# Tuning a nanobody against a nematode SAM domain protein

The target was a SAM domain-containing protein from Strongyloidea, a group of parasitic nematodes, and the sequence used may be a single domain of it. Its binding site combined an extended stretch near the N-terminus with a neighbouring helical surface rich in charged residues.

Target sequence: MTPAQEVFQTTVSHRPICFWTASDVDDWLRRRRPKLALKYSLYFLRHNVTGRVLVDITDGDLEEIGIGSYDERQDLLLEIRKEKLYSDLDELSKLKAQNLRE

Starting nanobody: EVQLVESGGGVVQPGGSLRLSCAASGFTISGMAMYWYRQAAGIERELIASISEDGDADYVDSVKGRFTISRDNSENTMYLQMNSLRAEDTGLYYCTAESPLEGSGRRGYIRYWGQGTLVTVSS

Predicted starting complex, target first:
Amino acid sequence: MTPAQEVFQTTVSHRPICFWTASDVDDWLRRRRPKLALKYSLYFLRHNVTGRVLVDITDGDLEEIGIGSYDERQDLLLEIRKEKLYSDLDELSKLKAQNLRE
Amino acid sequence: EVQLVESGGGVVQPGGSLRLSCAASGFTISGMAMYWYRQAAGIERELIASISEDGDADYVDSVKGRFTISRDNSENTMYLQMNSLRAEDTGLYYCTAESPLEGSGRRGYIRYWGQGTLVTVSS
């Protein structure tokens, strides 16, 4: 599966959440909530939870993919809302920078 | 040359032990979060352990109590001590190292990957 030994450097670009792939969502979960990623990363991957799914995900959706703990679902929902806020703020900052240069 | 190289894999009986190493060259692991993954045939790569830059460790439930992740920044190496090995632990084990990119906000980071070391637990 993995080719001969290789090391590569990966830079995750600043794109809006709705464009995140399932791999980007997994990377985000691991970085923000490593304990939850250790429990649920495979569940997210198996259900192909992309950024487009993530931005509108509900408590019921999280339960349906296999997250049985209400507290963990609410914790995830809070983290998603925070990330959406940061994504929106990034986009506003890009628009401000563009307007200042025009 | 930047490299992240896993070693220590091999064939072992159930109940046995192995110690995996993840050695970095061309960069320092100081200040980086580091991770172990495993991938069995036909299965998605699974995150199994993490260690923060400060040494805080977390584990997937299936390895908790049996595996210990550690780091030695002076040797530029991370380790995974695997005890009480089971057949389901068989797979290719990878390490990664990550740090935030300066100036890129909360989502920019650099990540290095190793190529993996094979662990086979056979009865």
């Amino acid at each position: 599966m993995t080719p001969a030994q290789e090391v590569f450097q990966t830079t995750v670009s600043h794109r809006p959440i709705c464009f995140w792939t399932a791999s980007d969502v997994d990377d985000w979960l691991r970085r923000r909530r490593p304990k939850l990623a250790l429990k649920y990363s495979l569940y997210f991957l198996r259900h192909n939870v992309t950024g487009r799914v993530l931005v509108d995900i509900t408590d019921g959706d999280l339960e349906e993919i296999g997250i049985g703990s209400y507290d963990e679902r609410q914790d995830l929902l809070l983290e998603i809302r925070k990330e959406k806020l940061y994504s929106d703020l990034d986009e506003l900052s890009k628009l401000k920078a563009q307007n200042l240069r025009e | 040359e930047v490299q992240l190289v896993e070693s220590g894999g091999g064939v072992v009986q159930p109940g046995g032990s192995l110690r995996l190493s993840c050695a970095a060259s061309g960069f320092t692991i100081s200040g980086m979060a580091m991770y172990w993954y495993r991938q069995a045939a036909g299965i998605e790569r699974e995150l199994i352990a993490s260690i923060s830059e400060d040494g805080d460790a977390d584990y997937v439930d299936s390895v908790k109590g049996r595996f210990t992740i550690s780091r030695d920044n002076s040797e530029n190496t991370m380790y995974l001590q695997m005890n009480s090995l089971r057949a389901e632990d068989t797979g290719l084990y990878y390490c990664t190292a990550e740090s935030p990119l300066e100036g890129s906000g909360r989502r920019g980071y650099i990540r290095y990957w190793g190529q993996g070391t094979l662990v086979t637990v056979s009865s």

All structures and binding effects described here were computed, not measured. Residues are numbered sequentially along each chain, without an antibody numbering scheme.

In the starting model, the nanobody's CDR3 loop lay along target residues Gln9 to Val12 and reached the helices at Arg32, Glu83 and Tyr86, while its framework met target Arg30 and Leu38. Each variant was built on the working design, meaning the best one up to that point.

1. The CDR3 swaps R106S and R107G were predicted to destabilize the complex severely. Binder Arg106 had formed salt bridges with target Glu79 and Glu83, and its neighbour Arg107 had also paired with Glu83. Serine and glycine offered neither charge nor reach, and the variant had no reliable binding position.

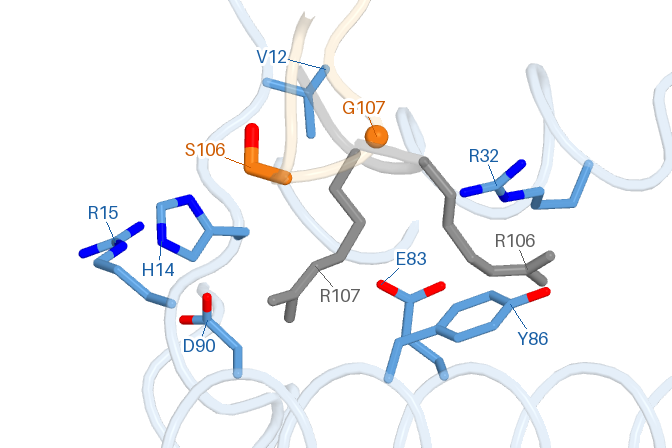
R106S and R107G, with old side chains in gray, new ones in orange, and target residues including Arg32, Glu83 and Tyr86 in blue. In every panel, a dashed line is a polar contact in that particular model; the description keeps to bonds found in a majority of the models.

2. R106G alone was expected to hurt badly. Besides making salt bridges, the binder's arginine had rested against target Arg32 and Tyr86. Glycine removed that side chain and probably loosened the loop as well.

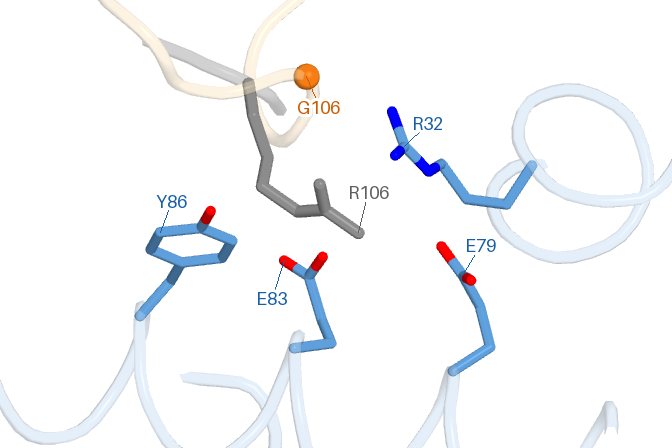
R106G beside target Arg32, Glu79, Glu83 and Tyr86.

3. With D58S in CDR2 and R106S, the modelled interface deteriorated. Binder Asp58 had paired with target Lys35, so both swaps replaced a salt-bridging residue with a short, neutral one. The new contacts were uncertain, leaving it unexplained why the loss was milder than in the previous variants.

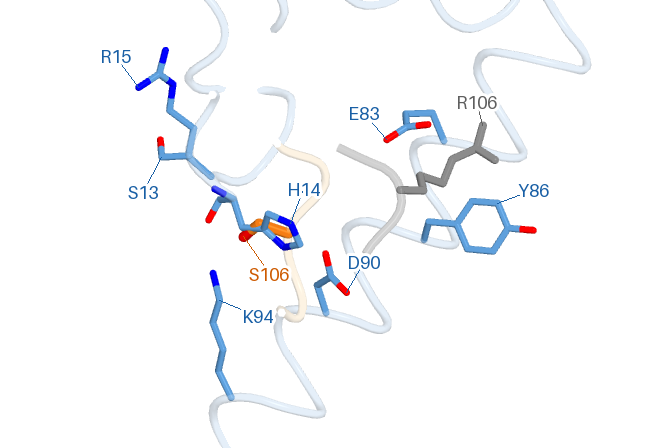
R106S laid onto the earlier pose, near target His14, Glu83 and Tyr86.

4. Combining L101Y and Y112F was predicted to destabilize the complex strongly. Binder Leu101 had touched target Thr11, and binder Tyr112 had leaned on target Gln9. A bulkier ring at 101 may have crowded the target strand, or the hydroxyl at 112 may have mattered, but the effects could not be separated.

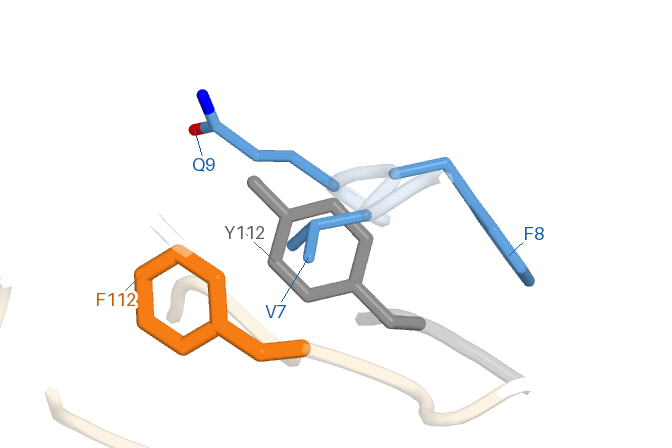
Y112F beside target Val7, Phe8 and Gln9.

5. Y35R in CDR1, together with Y112N, was expected to hurt greatly. Binder Tyr35 had lain against target Arg30, where another arginine would probably be repelled. Asparagine at 112 also offered target Gln9 much less surface than the ring had, so either swap could have contributed.

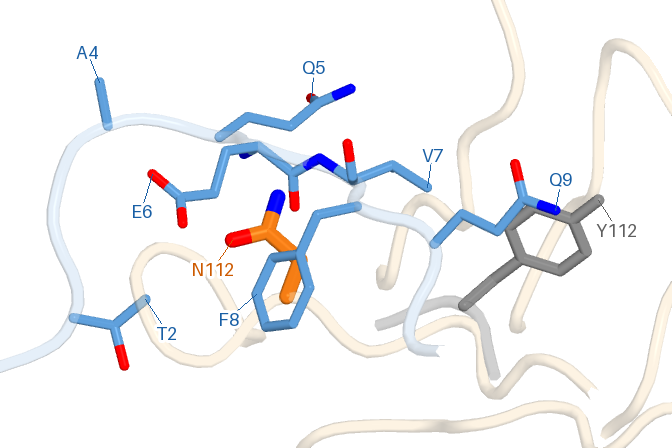
Y112N laid onto the earlier pose, near target Val7, Phe8 and Gln9.

6. S104D was predicted to stabilize the complex. Binder Ser104 had only grazed target His14, whereas Asp104 made a backbone hydrogen bond with target Arg32, and its negative charge plausibly suited that basic neighbour. Binder Arg106 lost its bonds to target Arg32 and Glu79, and binder Arg107 its bond to the backbone of target Arg15. This variant became the working design.

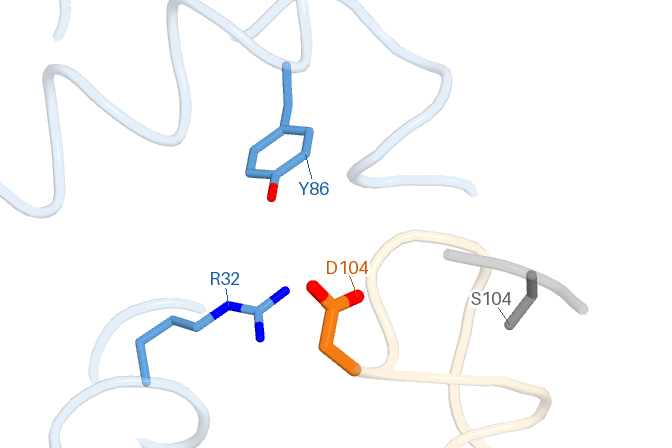
S104D near target Arg32 and Tyr86, with the old binder laid onto the new pose.

7. After D104S and R106S, the modelled interface deteriorated sharply. The swaps removed the aspartate bonded to target Arg32 and the arginine that met target Glu83 and Tyr86. The result was simply the starting nanobody with serine at 106, again suggesting that a small residue served poorly there.

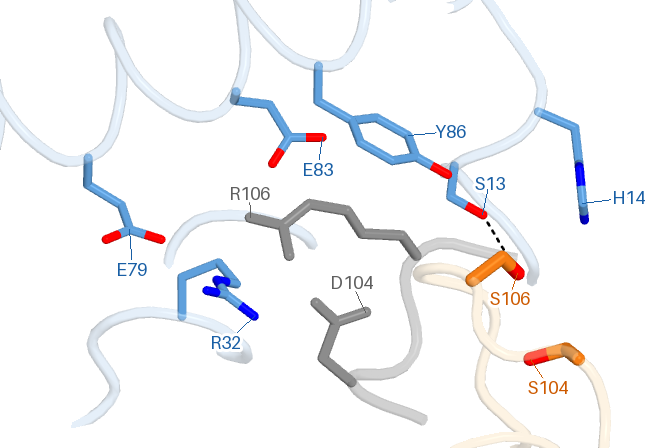
D104S and R106S near target His14, Arg32, Glu83 and Tyr86.

8. R106E with G108D was expected to help. Binder Glu106 formed a salt bridge with target Arg31, whereas the arginine had sat close to the like charge of target Arg32. Binder Gly108 had made no lasting contact, but Asp108 touched target Ser13 and hydrogen-bonded to His14. Binder Arg107 now covered target Glu83 and Tyr86, although binder Asp104 lost its bond to Arg32. Position 106 therefore seemed to need a long side chain that could find a partner, with either charge possible. Both swaps were kept, their separate contributions unknown.

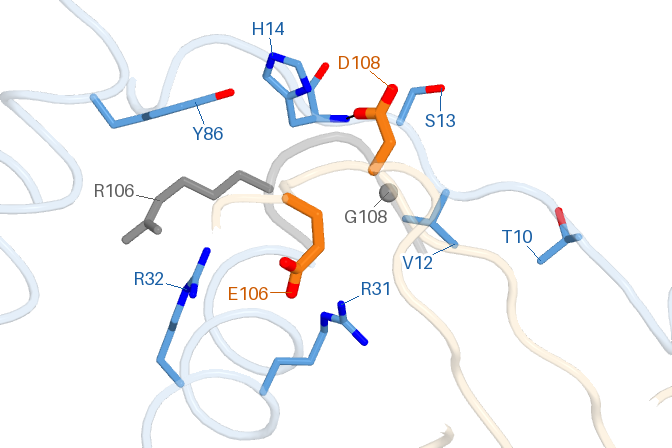
R106E and G108D near target Ser13, His14, Arg31 and Arg32.

9. D58Q and I110L were predicted to destabilize the complex markedly. Binder Asp58 had rested against target Lys35, and binder Ile110 against target Gln9. Glutamine gave up a complementary charge, while leucine lacked the beta-branching that favors an extended backbone. Either might have mattered.

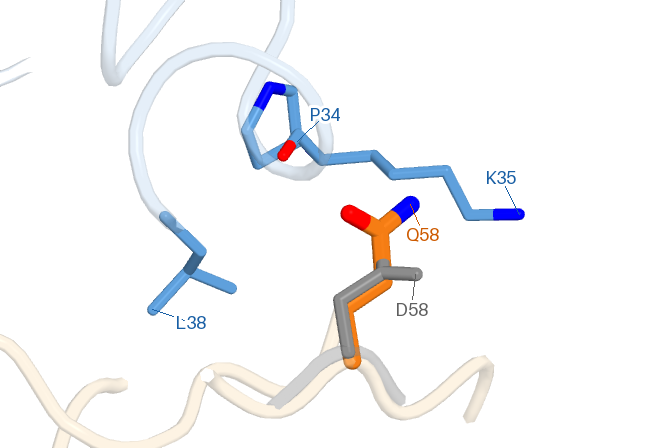
D58Q laid onto the earlier pose, near target Pro34, Lys35 and Leu38.

10. With R107K and Y112F, the modelled interface deteriorated badly. Binder Arg107 had lain against target His14 and Tyr86 while pairing with Glu83. Lysine kept the charge but lacked the flat guanidinium group that probably suited those rings. Phenylalanine also removed a hydroxyl from the ring beside target Gln9, so lysine could not take all the blame.

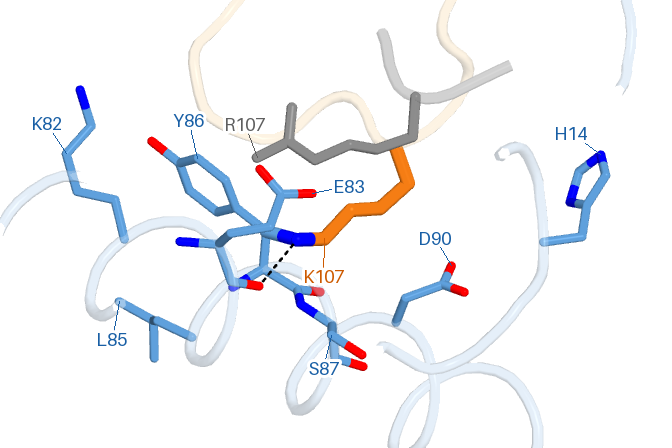
R107K near target His14, Glu83 and Tyr86.

11. E98R plus D108H was expected to hurt severely. Binder Glu98 had bridged to target Arg30 and Arg31, so reversing its charge probably turned attraction into repulsion. Histidine at 108 replaced the compact acid bonded to target His14, and no dependable arrangement of the complex emerged.

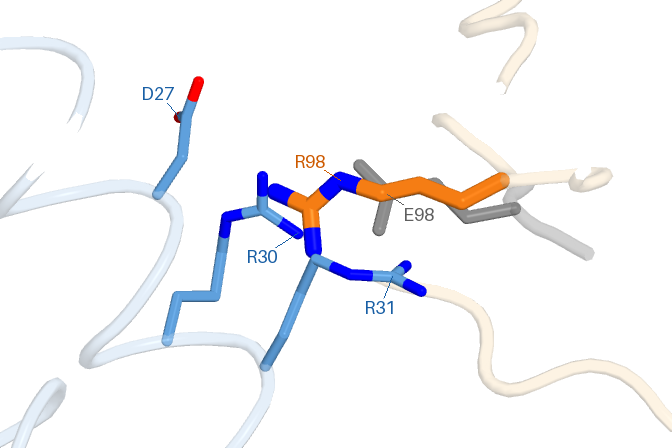
E98R laid onto the earlier pose, near target Asp27, Arg30 and Arg31.

12. On its own, R107G was predicted to destabilize the complex greatly. Glycine had no side chain to pair with target Glu83 or to cover His14 and Tyr86. As a single swap, this gave the clearest evidence that binder Arg107 was an anchor.

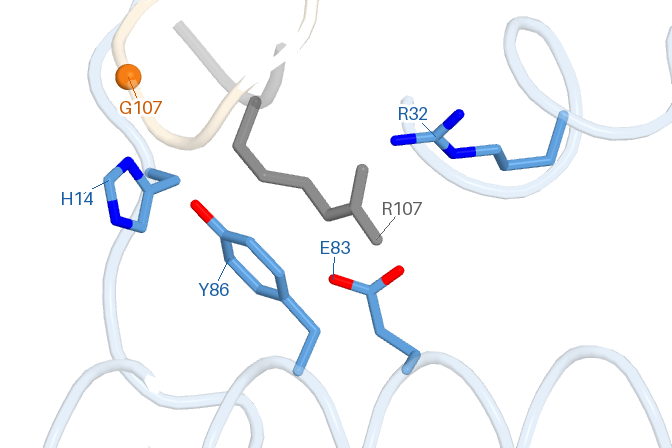
R107G laid onto the earlier pose, near target His14, Arg32, Glu83 and Tyr86.

13. With D104S and R111L, the modelled interface improved. Binder position 104 had no persistent contact before or after. Binder Arg111 had paired with target Asp27 but sat near target Arg30, and leucine shed both the attraction and the repulsion while keeping the backbone hydrogen bond to target Thr10. Binder Tyr37 gained contacts with target Asp26 and Arg30, and binder Glu44 with target Leu45, though binder Glu98 lost its bridge to target Arg31. Less positive charge around Arg30 was a plausible cause, but neither swap was tested alone. Both entered the working design.

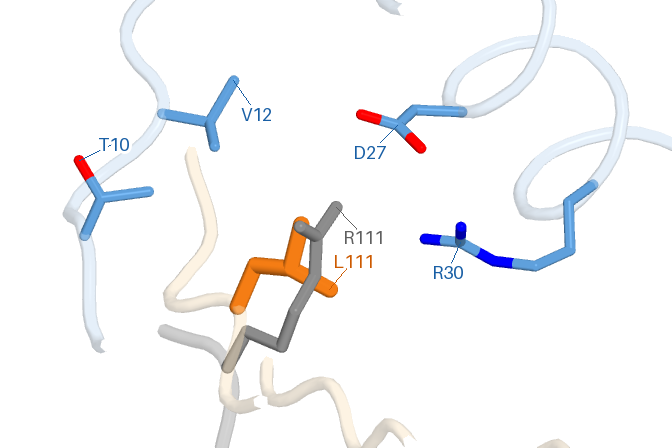
R111L beside target Thr10, Val12, Asp27 and Arg30.

14. R107S and D108L were expected to hurt considerably. Both original binder residues had hydrogen-bonded to target His14, and the arginine still paired with target Glu83. Serine was probably too short to span that gap, and leucine's side chain could make no hydrogen bonds.

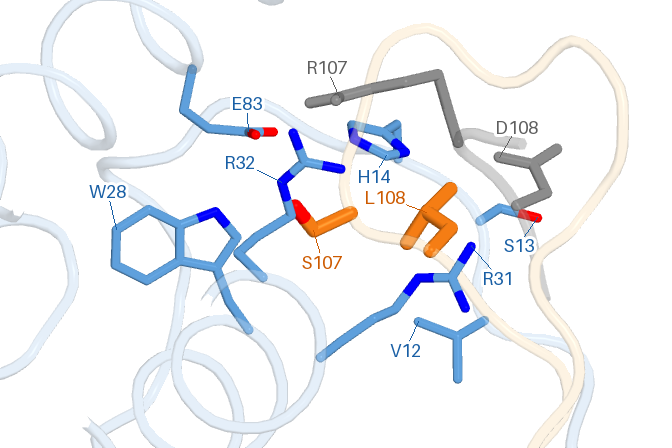
R107S and D108L laid onto the earlier pose, near target Ser13, His14 and Glu83.

15. Y109R with L111P was predicted to destabilize the complex heavily. Binder Tyr109 and Leu111 had paired backbone to backbone with target Val12 and Thr10, as neighbouring beta strands do. Proline has no amide hydrogen and probably disrupted that pairing, while arginine at 109 would have faced the like charge of target Arg31.

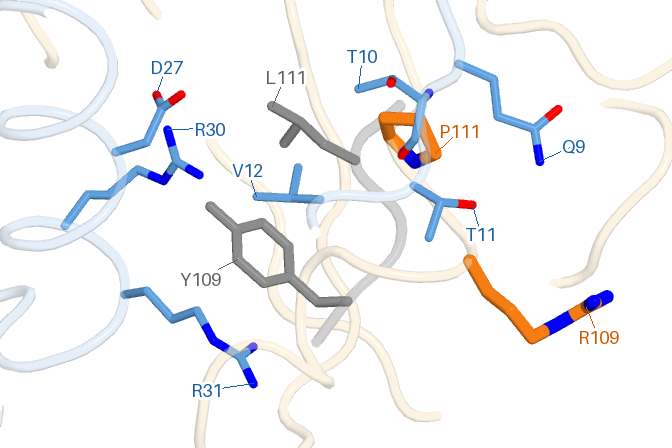
Y109R and L111P laid onto the earlier pose, near target Thr10, Val12 and Arg31.

16. Following Y59L and Y109D, the modelled interface deteriorated steeply. Binder Tyr59 had only brushed target Leu38, whereas binder Tyr109 had nestled against target Val12 and Arg31. Losing the ring at 109 seemed the likelier cause, though an effect of the CDR2 swap could not be excluded.

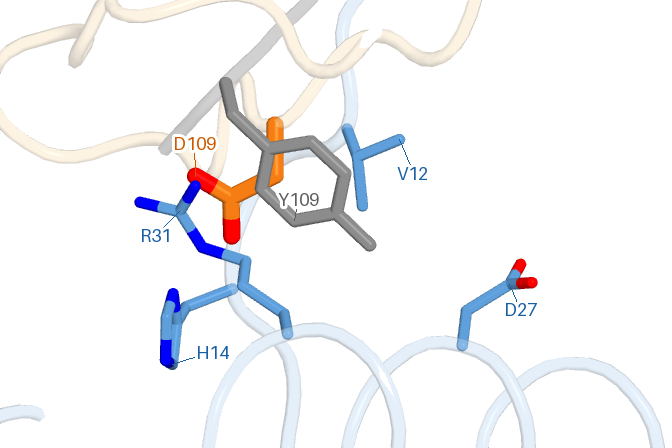
Y109D laid onto the earlier pose, near target Val12, His14, Asp27 and Arg31.

17. The pair E98F and R107S was expected to hurt a great deal. Phenylalanine could not reproduce the binder's salt bridge to target Arg30, nor serine the one to target Glu83. The model gave no trustworthy placement for either new side chain.

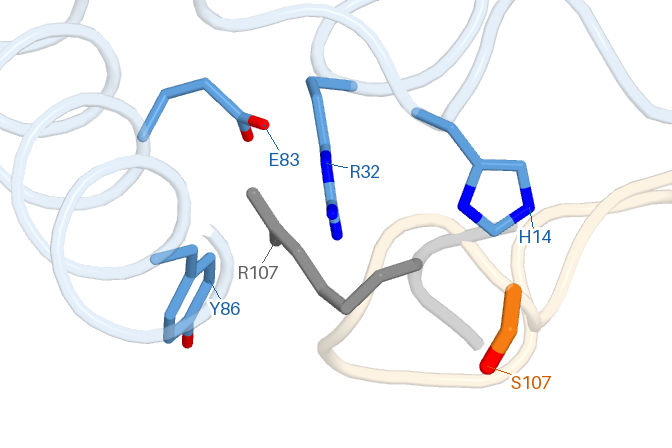
R107S near target His14, Arg32, Glu83 and Tyr86.

18. E98K and L111R were predicted to destabilize the complex substantially. Lysine replaced the acid paired with target Arg30, and arginine returned a positive charge to the same area. Earlier working designs had tolerated Arg111, so the reversal at 98 was the stronger suspect.

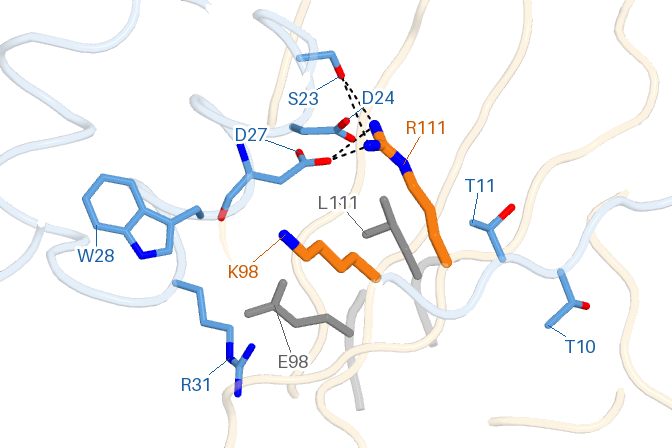
E98K and L111R near target Thr10, Asp27 and Arg31.

The best design overall was variant 13, which carried R106E, G108D and R111L, with position 104 back at serine. It was predicted to form a far more stable complex than the starting nanobody, although confidence in its modelled interface was only moderate.

Final nanobody: EVQLVESGGGVVQPGGSLRLSCAASGFTISGMAMYWYRQAAGIERELIASISEDGDADYVDSVKGRFTISRDNSENTMYLQMNSLRAEDTGLYYCTAESPLEGSGERDYILYWGQGTLVTVSS

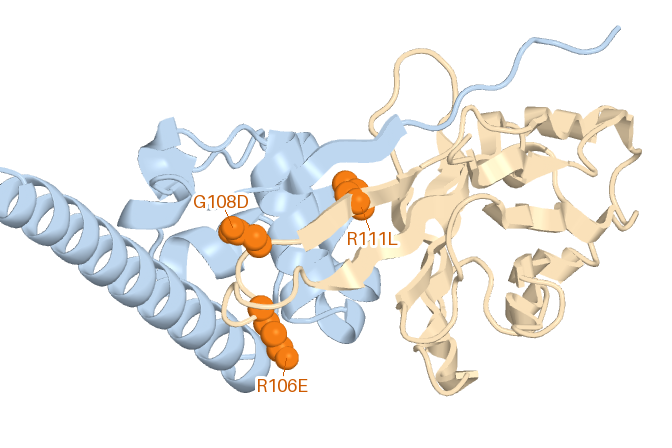
The final complex, with the target in pale blue, the nanobody in pale orange, and side chains that differ from the start as orange spheres.

The predictions favored a binder whose CDR3 ran alongside the target's strand, with the backbones of binder Tyr109, Leu111 and Trp113 bonded to target Val12, Thr10 and Phe8. They preferred an aromatic ring at 109 and, in the best design, an uncharged residue at 111. Binder Tyr35, Tyr37 and Leu47 completed the surface around target Arg30.

They also favored charges matched to their local surroundings: arginine at binder 107 for target Glu83, His14 and Tyr86, glutamate at 98 for target Arg30, and acids together at 106 and 108 for target Arg31 and His14. They disfavored small residues at 106 or 107. On the weaker evidence of paired swaps, they also argued against proline in the paired strand, changes to binder Ile110 or Tyr112 beside target Gln9, and added positive charge facing target Arg30 and Arg31.